The target was a B box-type domain-containing protein from Thermoprotei.

Target sequence, possibly one domain of the protein: MSKSILCEVCEERPAIRKCRICGRRVCEKHLSEDGVCAVCTDLMCRVCKARLSVTSCILCGRPICRTCSVELEPGIRMCIHCASNISAKEQEPESGSFGERVEQRHP

Starting antibody Fv, numbered sequentially along each chain: VH: EVQLVQSGAEVKEPGSSVKVSCKASGGTHGKFLTSWVRQAPGQGLEWMGVILPSYGAANYAQKFQGRVTITADESTTTVYMELSSLRSDDTALYYCARVPITNYKDRSRRNYFDPWGQGTLVTVSS VL: AIRMTQSPSSLSASVGDRVTITCRASQSILKSLNWYQQKPGKAPKVLIYGTSNLDSGVPSRFSGSGSGTDFTLTISRLQPEDFATYYCQQNYDAPMSFGGGTKVEIK

All structures and effects described here were computed by structure prediction, and no binding was measured.

## Design 1: VL Y92F

The VL Y92F variant was predicted to bind more strongly than the starting design and became the running best. In CDR-L3, VL Y92 had packed against target R46 and formed a backbone hydrogen bond with it, and phenylalanine kept both interactions. The hydroxyl therefore appeared dispensable, although the unchanged contacts did not explain the gain.

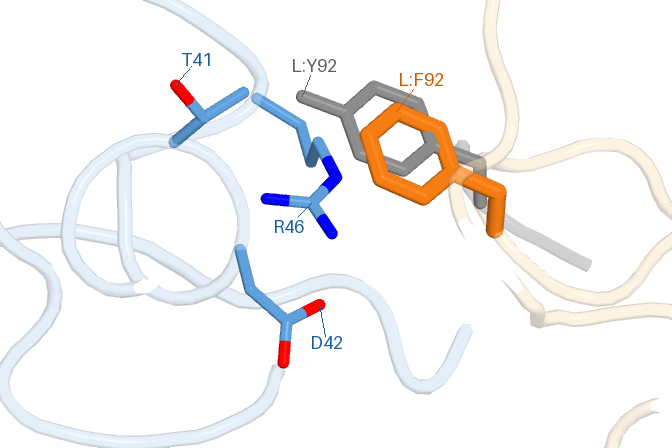
VL Y92F near target T41, D42 and R46, with the old side chain in gray, the new one in orange and target residues in blue. These views use one predicted model apiece and draw its polar contacts as dashes; only those that persist from model to model count as bonds in the text.

## Design 2: VH Y104Q

The modeled interface for VH Y104Q was worse than that of the running best. In CDR-H3, VH Y104 had lain along target strand residues V54 to S56 and the preceding S53, with a backbone hydrogen bond to S56. Glutamine only grazed target T55 and S56, probably because it lacks a broad, flat face. The binder shifted, gaining a salt bridge between VH K31 and target E73 but losing one between VH R109 and target D42.

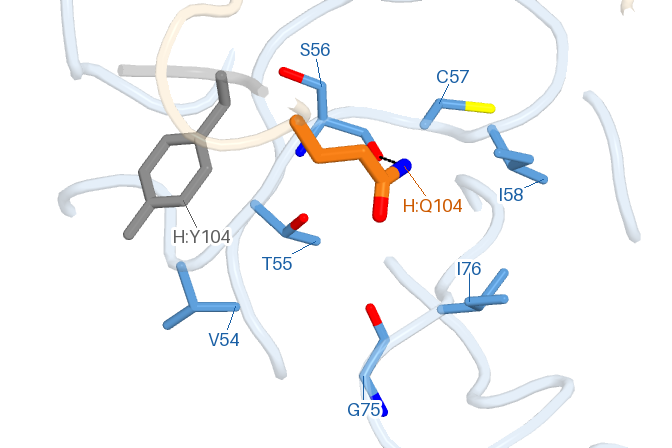
VH Y104Q with target V54 to I58, G75 and I76.

## Design 3: VH Y104G

Modeling suggested that, upon VH Y104G, the binder lost affinity for the target. The variant could not be placed reliably, so its contacts were unknown. Glycine removes the ring that had covered target S53 to S56 and may also have made the loop more flexible.

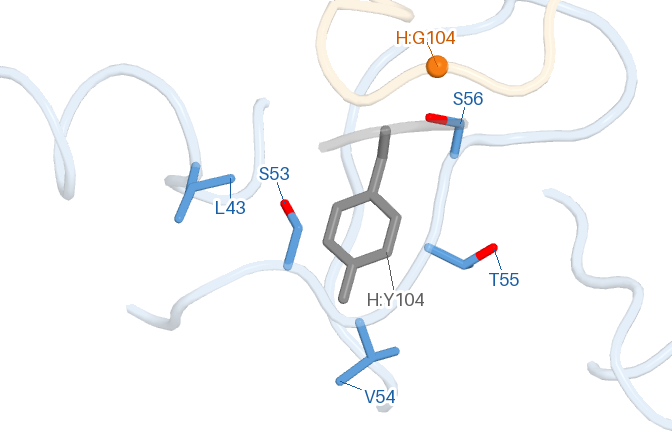
VH Y104G laid onto the earlier design's pose, with target L43 and S53 to S56.

## Design 4: VH R109E

With VH R109E, binding was predicted to be poorer than for the running best. This CDR-H3 arginine had formed a salt bridge with target D42, and no dependable binding arrangement emerged for the variant. Repulsion between the new glutamate and that aspartate was a plausible cause.

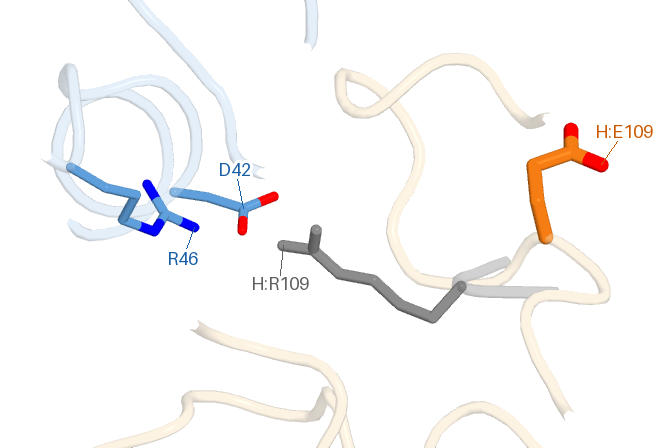
VH R109E laid onto the earlier design's pose, with target D42 and R46.

## Design 5: VH Y55N and VL F92D

Predicted affinity following VH Y55N and VL F92D fell far below that of the running best. In CDR-H2, VH Y55 had packed against target L72 and E73 and hydrogen-bonded to the latter, while VL F92 had rested on target R46. The variant's placement was uncertain. Exchanging both rings for short polar side chains probably removed packing at separate sites, but their individual costs could not be distinguished.

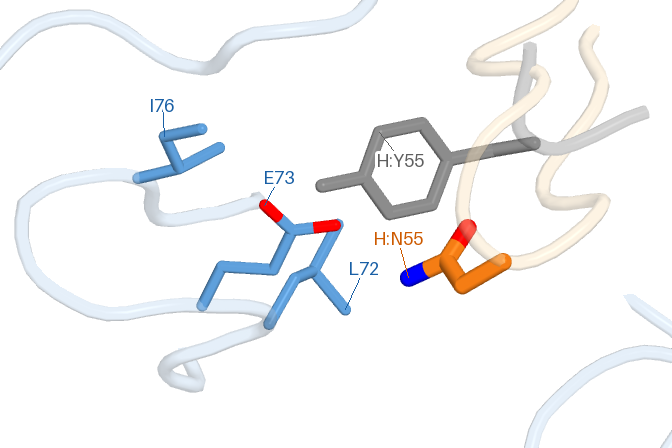
VH Y55N with target L72, E73 and I76.

## Design 6: VL S32H

VL S32H produced much tighter predicted binding and became the running best. The CDR-L1 serine had made no consistent contact with the target, whereas histidine hydrogen-bonded to target D42. The longer side chain apparently brought a donor within reach of the carboxylate.

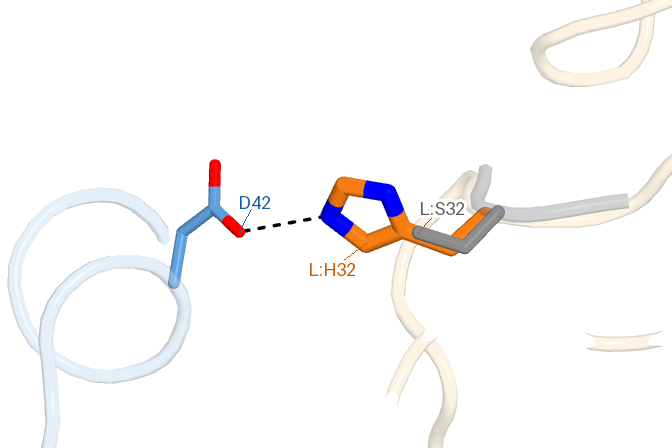
VL S32H with target D42.

## Design 7: VL N91S

The VL N91S variant was expected to bind on par with the running best and was not carried forward. Neither asparagine nor serine at this CDR-L3 position touched the target consistently. The binder moved and VH Y104 gained a hydrogen bond to target S53, without evident net benefit.

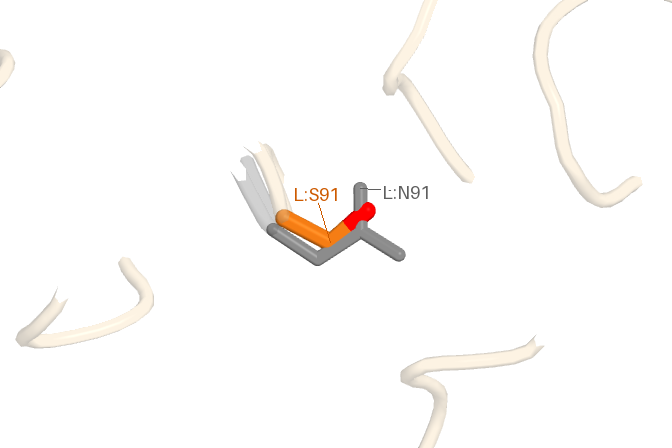
VL N91S, with no target residue close enough to be drawn.

## Design 8: VH Y104S and VH R109N

The computed interface for VH Y104S with VH R109N was worse than that of the running best. VH Y104 had packed against target L43, S53 to S56 and P63, with hydrogen bonds involving V54 and S56; serine merely brushed target S56. VH N109 made no stable contact, giving up the salt bridge to target D42 but also removing a positive charge near target R46. The binder shifted. The result agreed with the earlier losses at VH 104, although either substitution could have contributed.

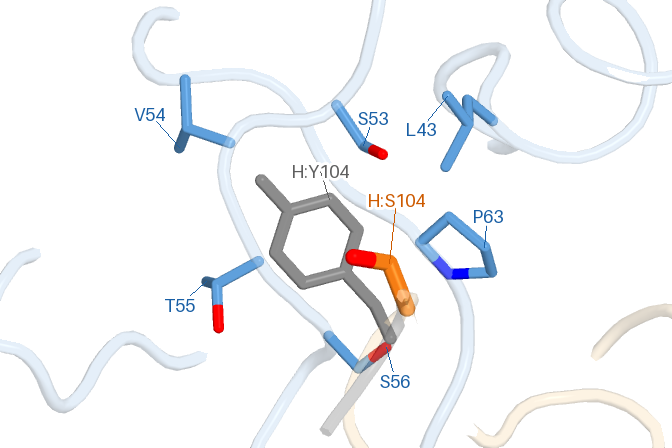
VH Y104S with target L43, S53 to S56 and P63.

## Design 9: VL F92I

Modeling suggested that, upon VL F92I, the binder lost much affinity relative to the running best. Phenylalanine had packed against target R46, whereas the isoleucine variant had no reliable placement. Hydrophobicity alone thus seemed insufficient: a flat ring can lie along an arginine side chain in a way that branched isoleucine cannot.

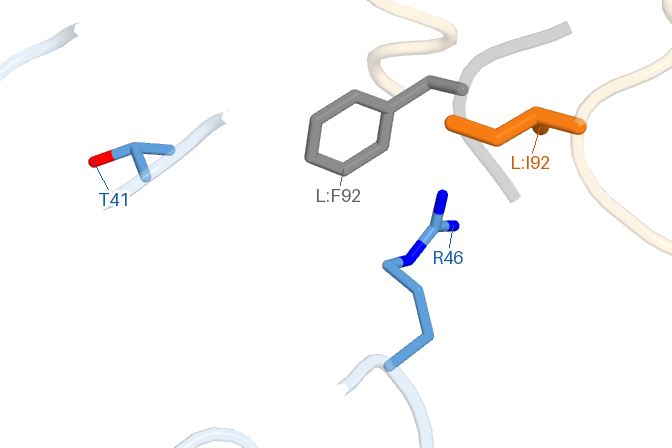
VL F92I with target T41 and R46.

## Design 10: VL H32Q

With VL H32Q, binding was likely to be poorer than for the running best, according to the model. Glutamine preserved the hydrogen bond to target D42, so the contacts did not account for the difference. The more rigid histidine may have presented its donor at a lower conformational cost.

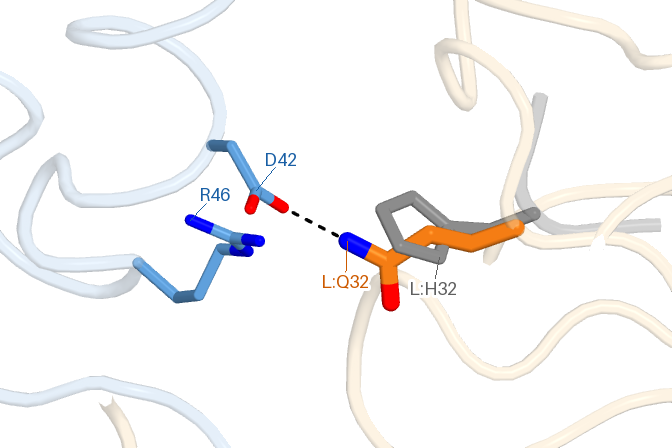
VL H32Q with target D42 and R46.

## Design 11: VH Y55R

Computed affinity following VH Y55R decreased relative to the running best. Arginine still packed against target L72 and turned the hydrogen bond with target E73 into a salt bridge, but VH A57 lost its packing against target L59. The charge pair apparently did not compensate for losing the ring and that neighboring contact.

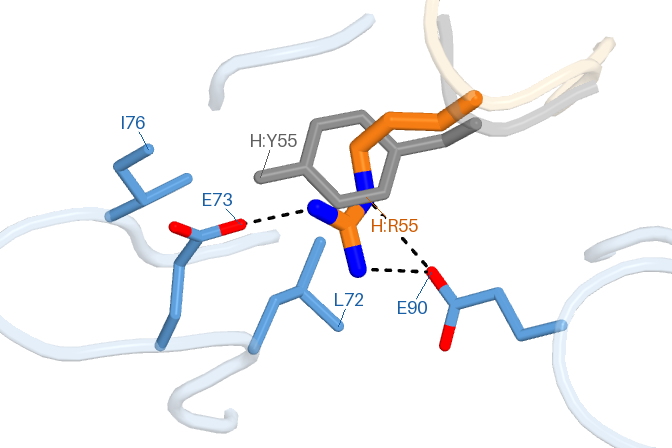
VH Y55R with target L72, E73, I76 and E90.

## Design 12: VH K105Y and VH S108L

VH K105Y with VH S108L produced tighter predicted binding, and both were carried forward into the running best. VH K105 had only skimmed target L43, VH S108 had made no steady contact, and neither replacement engaged the target consistently. Elsewhere, VH A57 gained packing against target M78, VH T102 against target S56, and VH Y104 hydrogen-bonded to target S53, while the salt bridge from VH R109 to target D42 disappeared. The benefit was probably indirect, perhaps through the conformation of CDR-H3, and could not be assigned to either substitution.

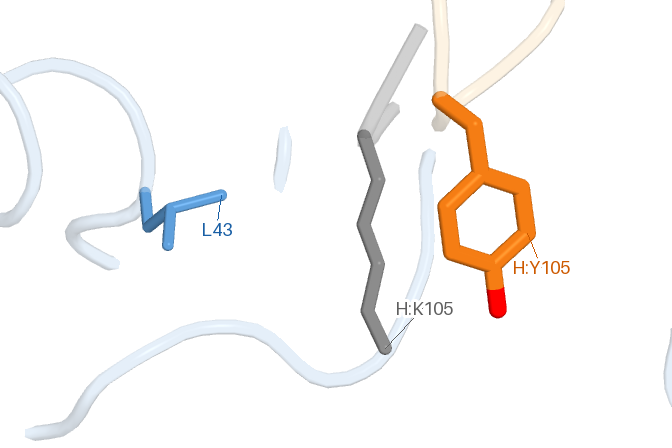
VH K105Y with target L43.

## Design 13: VH R107Y

The VH R107Y variant was predicted to bind about as well as the running best, which was retained. This CDR-H3 arginine had formed a salt bridge with target D42 and packed against target P63, but also lay near the positive charge of target R46. Tyrosine made no lasting contact, so relief of that repulsion may have offset the lost attractions.

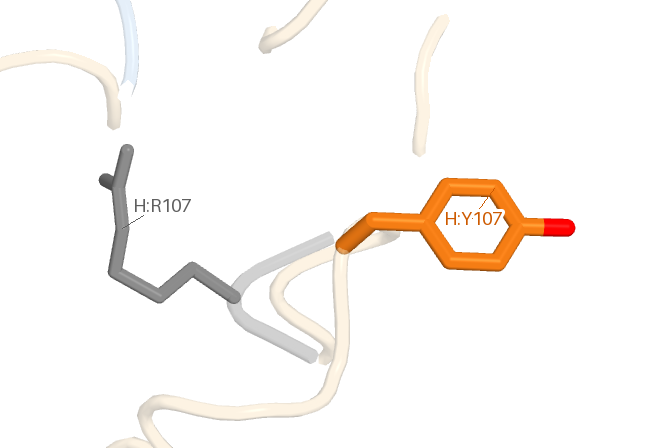
VH R107Y, with the old binder laid onto the new pose and no target residue close enough to be drawn.

## Design 14: VL F92A

The modeled interface for VL F92A was far worse than that of the running best. Alanine barely reached target R46 and P63, losing the packing and backbone hydrogen bond to R46. As the binder shifted, VH Y104 lost packing against target S56, VL L30 against target T41, and VL D93 lost its salt bridge to target R62. The ring therefore seemed to help position contacts across both chains.

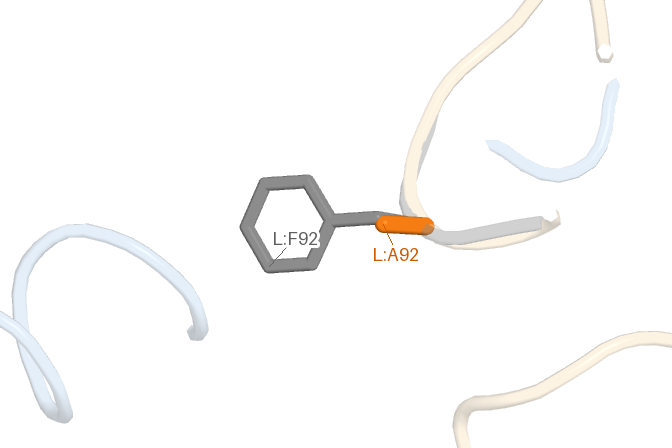
VL F92A, with the old binder laid onto the new pose and no target residue close enough to be drawn.

## Design 15: VH R109Y and VL L30I

Modeling suggested that, upon VH R109Y and VL L30I, affinity dropped far below that of the running best. VH R109 had by then no steady contact, and tyrosine added a hydrogen bond to target D42. In CDR-L1, VL I30 packed against target T41 and D42, as leucine had. However, the binder moved. VH L108 gained packing against target P63, but VH N59 lost contact with target C82, VH T102 with target S56, and VH Y104 lost its hydrogen bond to the backbone of target S53. These losses presumably outweighed the gains; which substitution caused them remained unresolved.

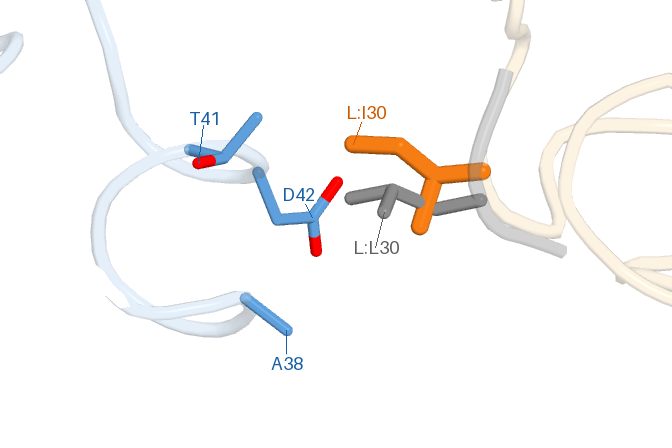
VL L30I with target A38, T41 and D42.

## Design 16: VL F92I

When VL F92I was made in the updated running best, binding was again predicted to be much poorer. Isoleucine only grazed target R46 and R62, the backbone hydrogen bond to R46 was absent, and VL L30 no longer packed against target T41. As with alanine, losing the ring appeared to disturb neighboring contacts too.

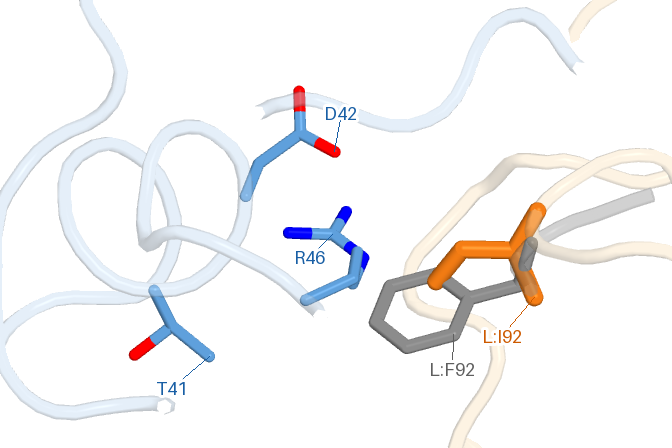
VL F92I with target T41, D42 and R46.

## The final design and the target's preferences

Design 12 was the best overall, combining VL Y92F, VL S32H, VH K105Y and VH S108L. Its interface was modeled with confidence, and it was predicted to bind far better than the starting design.

Final sequence: VH: EVQLVQSGAEVKEPGSSVKVSCKASGGTHGKFLTSWVRQAPGQGLEWMGVILPSYGAANYAQKFQGRVTITADESTTTVYMELSSLRSDDTALYYCARVPITNYYDRLRRNYFDPWGQGTLVTVSS VL: AIRMTQSPSSLSASVGDRVTITCRASQSILKHLNWYQQKPGKAPKVLIYGTSNLDSGVPSRFSGSGSGTDFTLTISRLQPEDFATYYCQQNFDAPMSFGGGTKVEIK

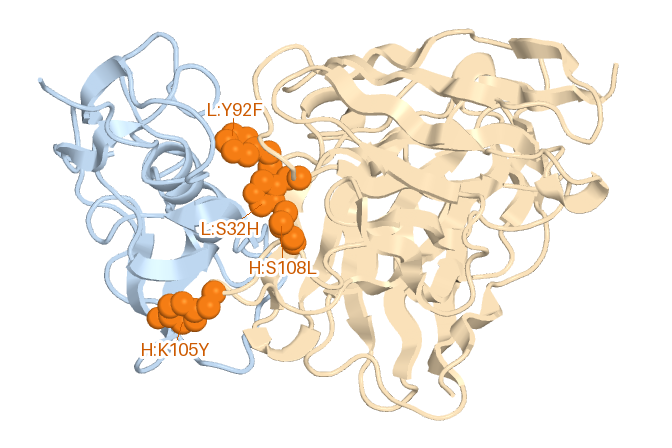
The final complex, with the target in pale blue, the binder in pale orange and side chains differing from the start as orange spheres.

The predictions favored an aromatic ring at VL 92 against target R46, preferably phenylalanine, and tyrosine at VH 104 along target S53 to S56. Histidine at VL 32 was preferred to serine or glutamine beside target D42, and tyrosine at VH 55 to arginine beside target L72 and E73. VH Y105 and L108 were favored as a pair. Hydrophobic packing by VH L33, V50, L52 and I101 on target I58 and L59 was present in both the starting and final designs, although these positions were never varied.

The models argued against small, branched or flexible polar replacements for the rings at VL 92 and VH 104, and against glutamate at VH 109 near target D42. Individual arginine salt bridges to that aspartate appeared expendable, and an added polar contact brought no predicted gain when packing was lost elsewhere.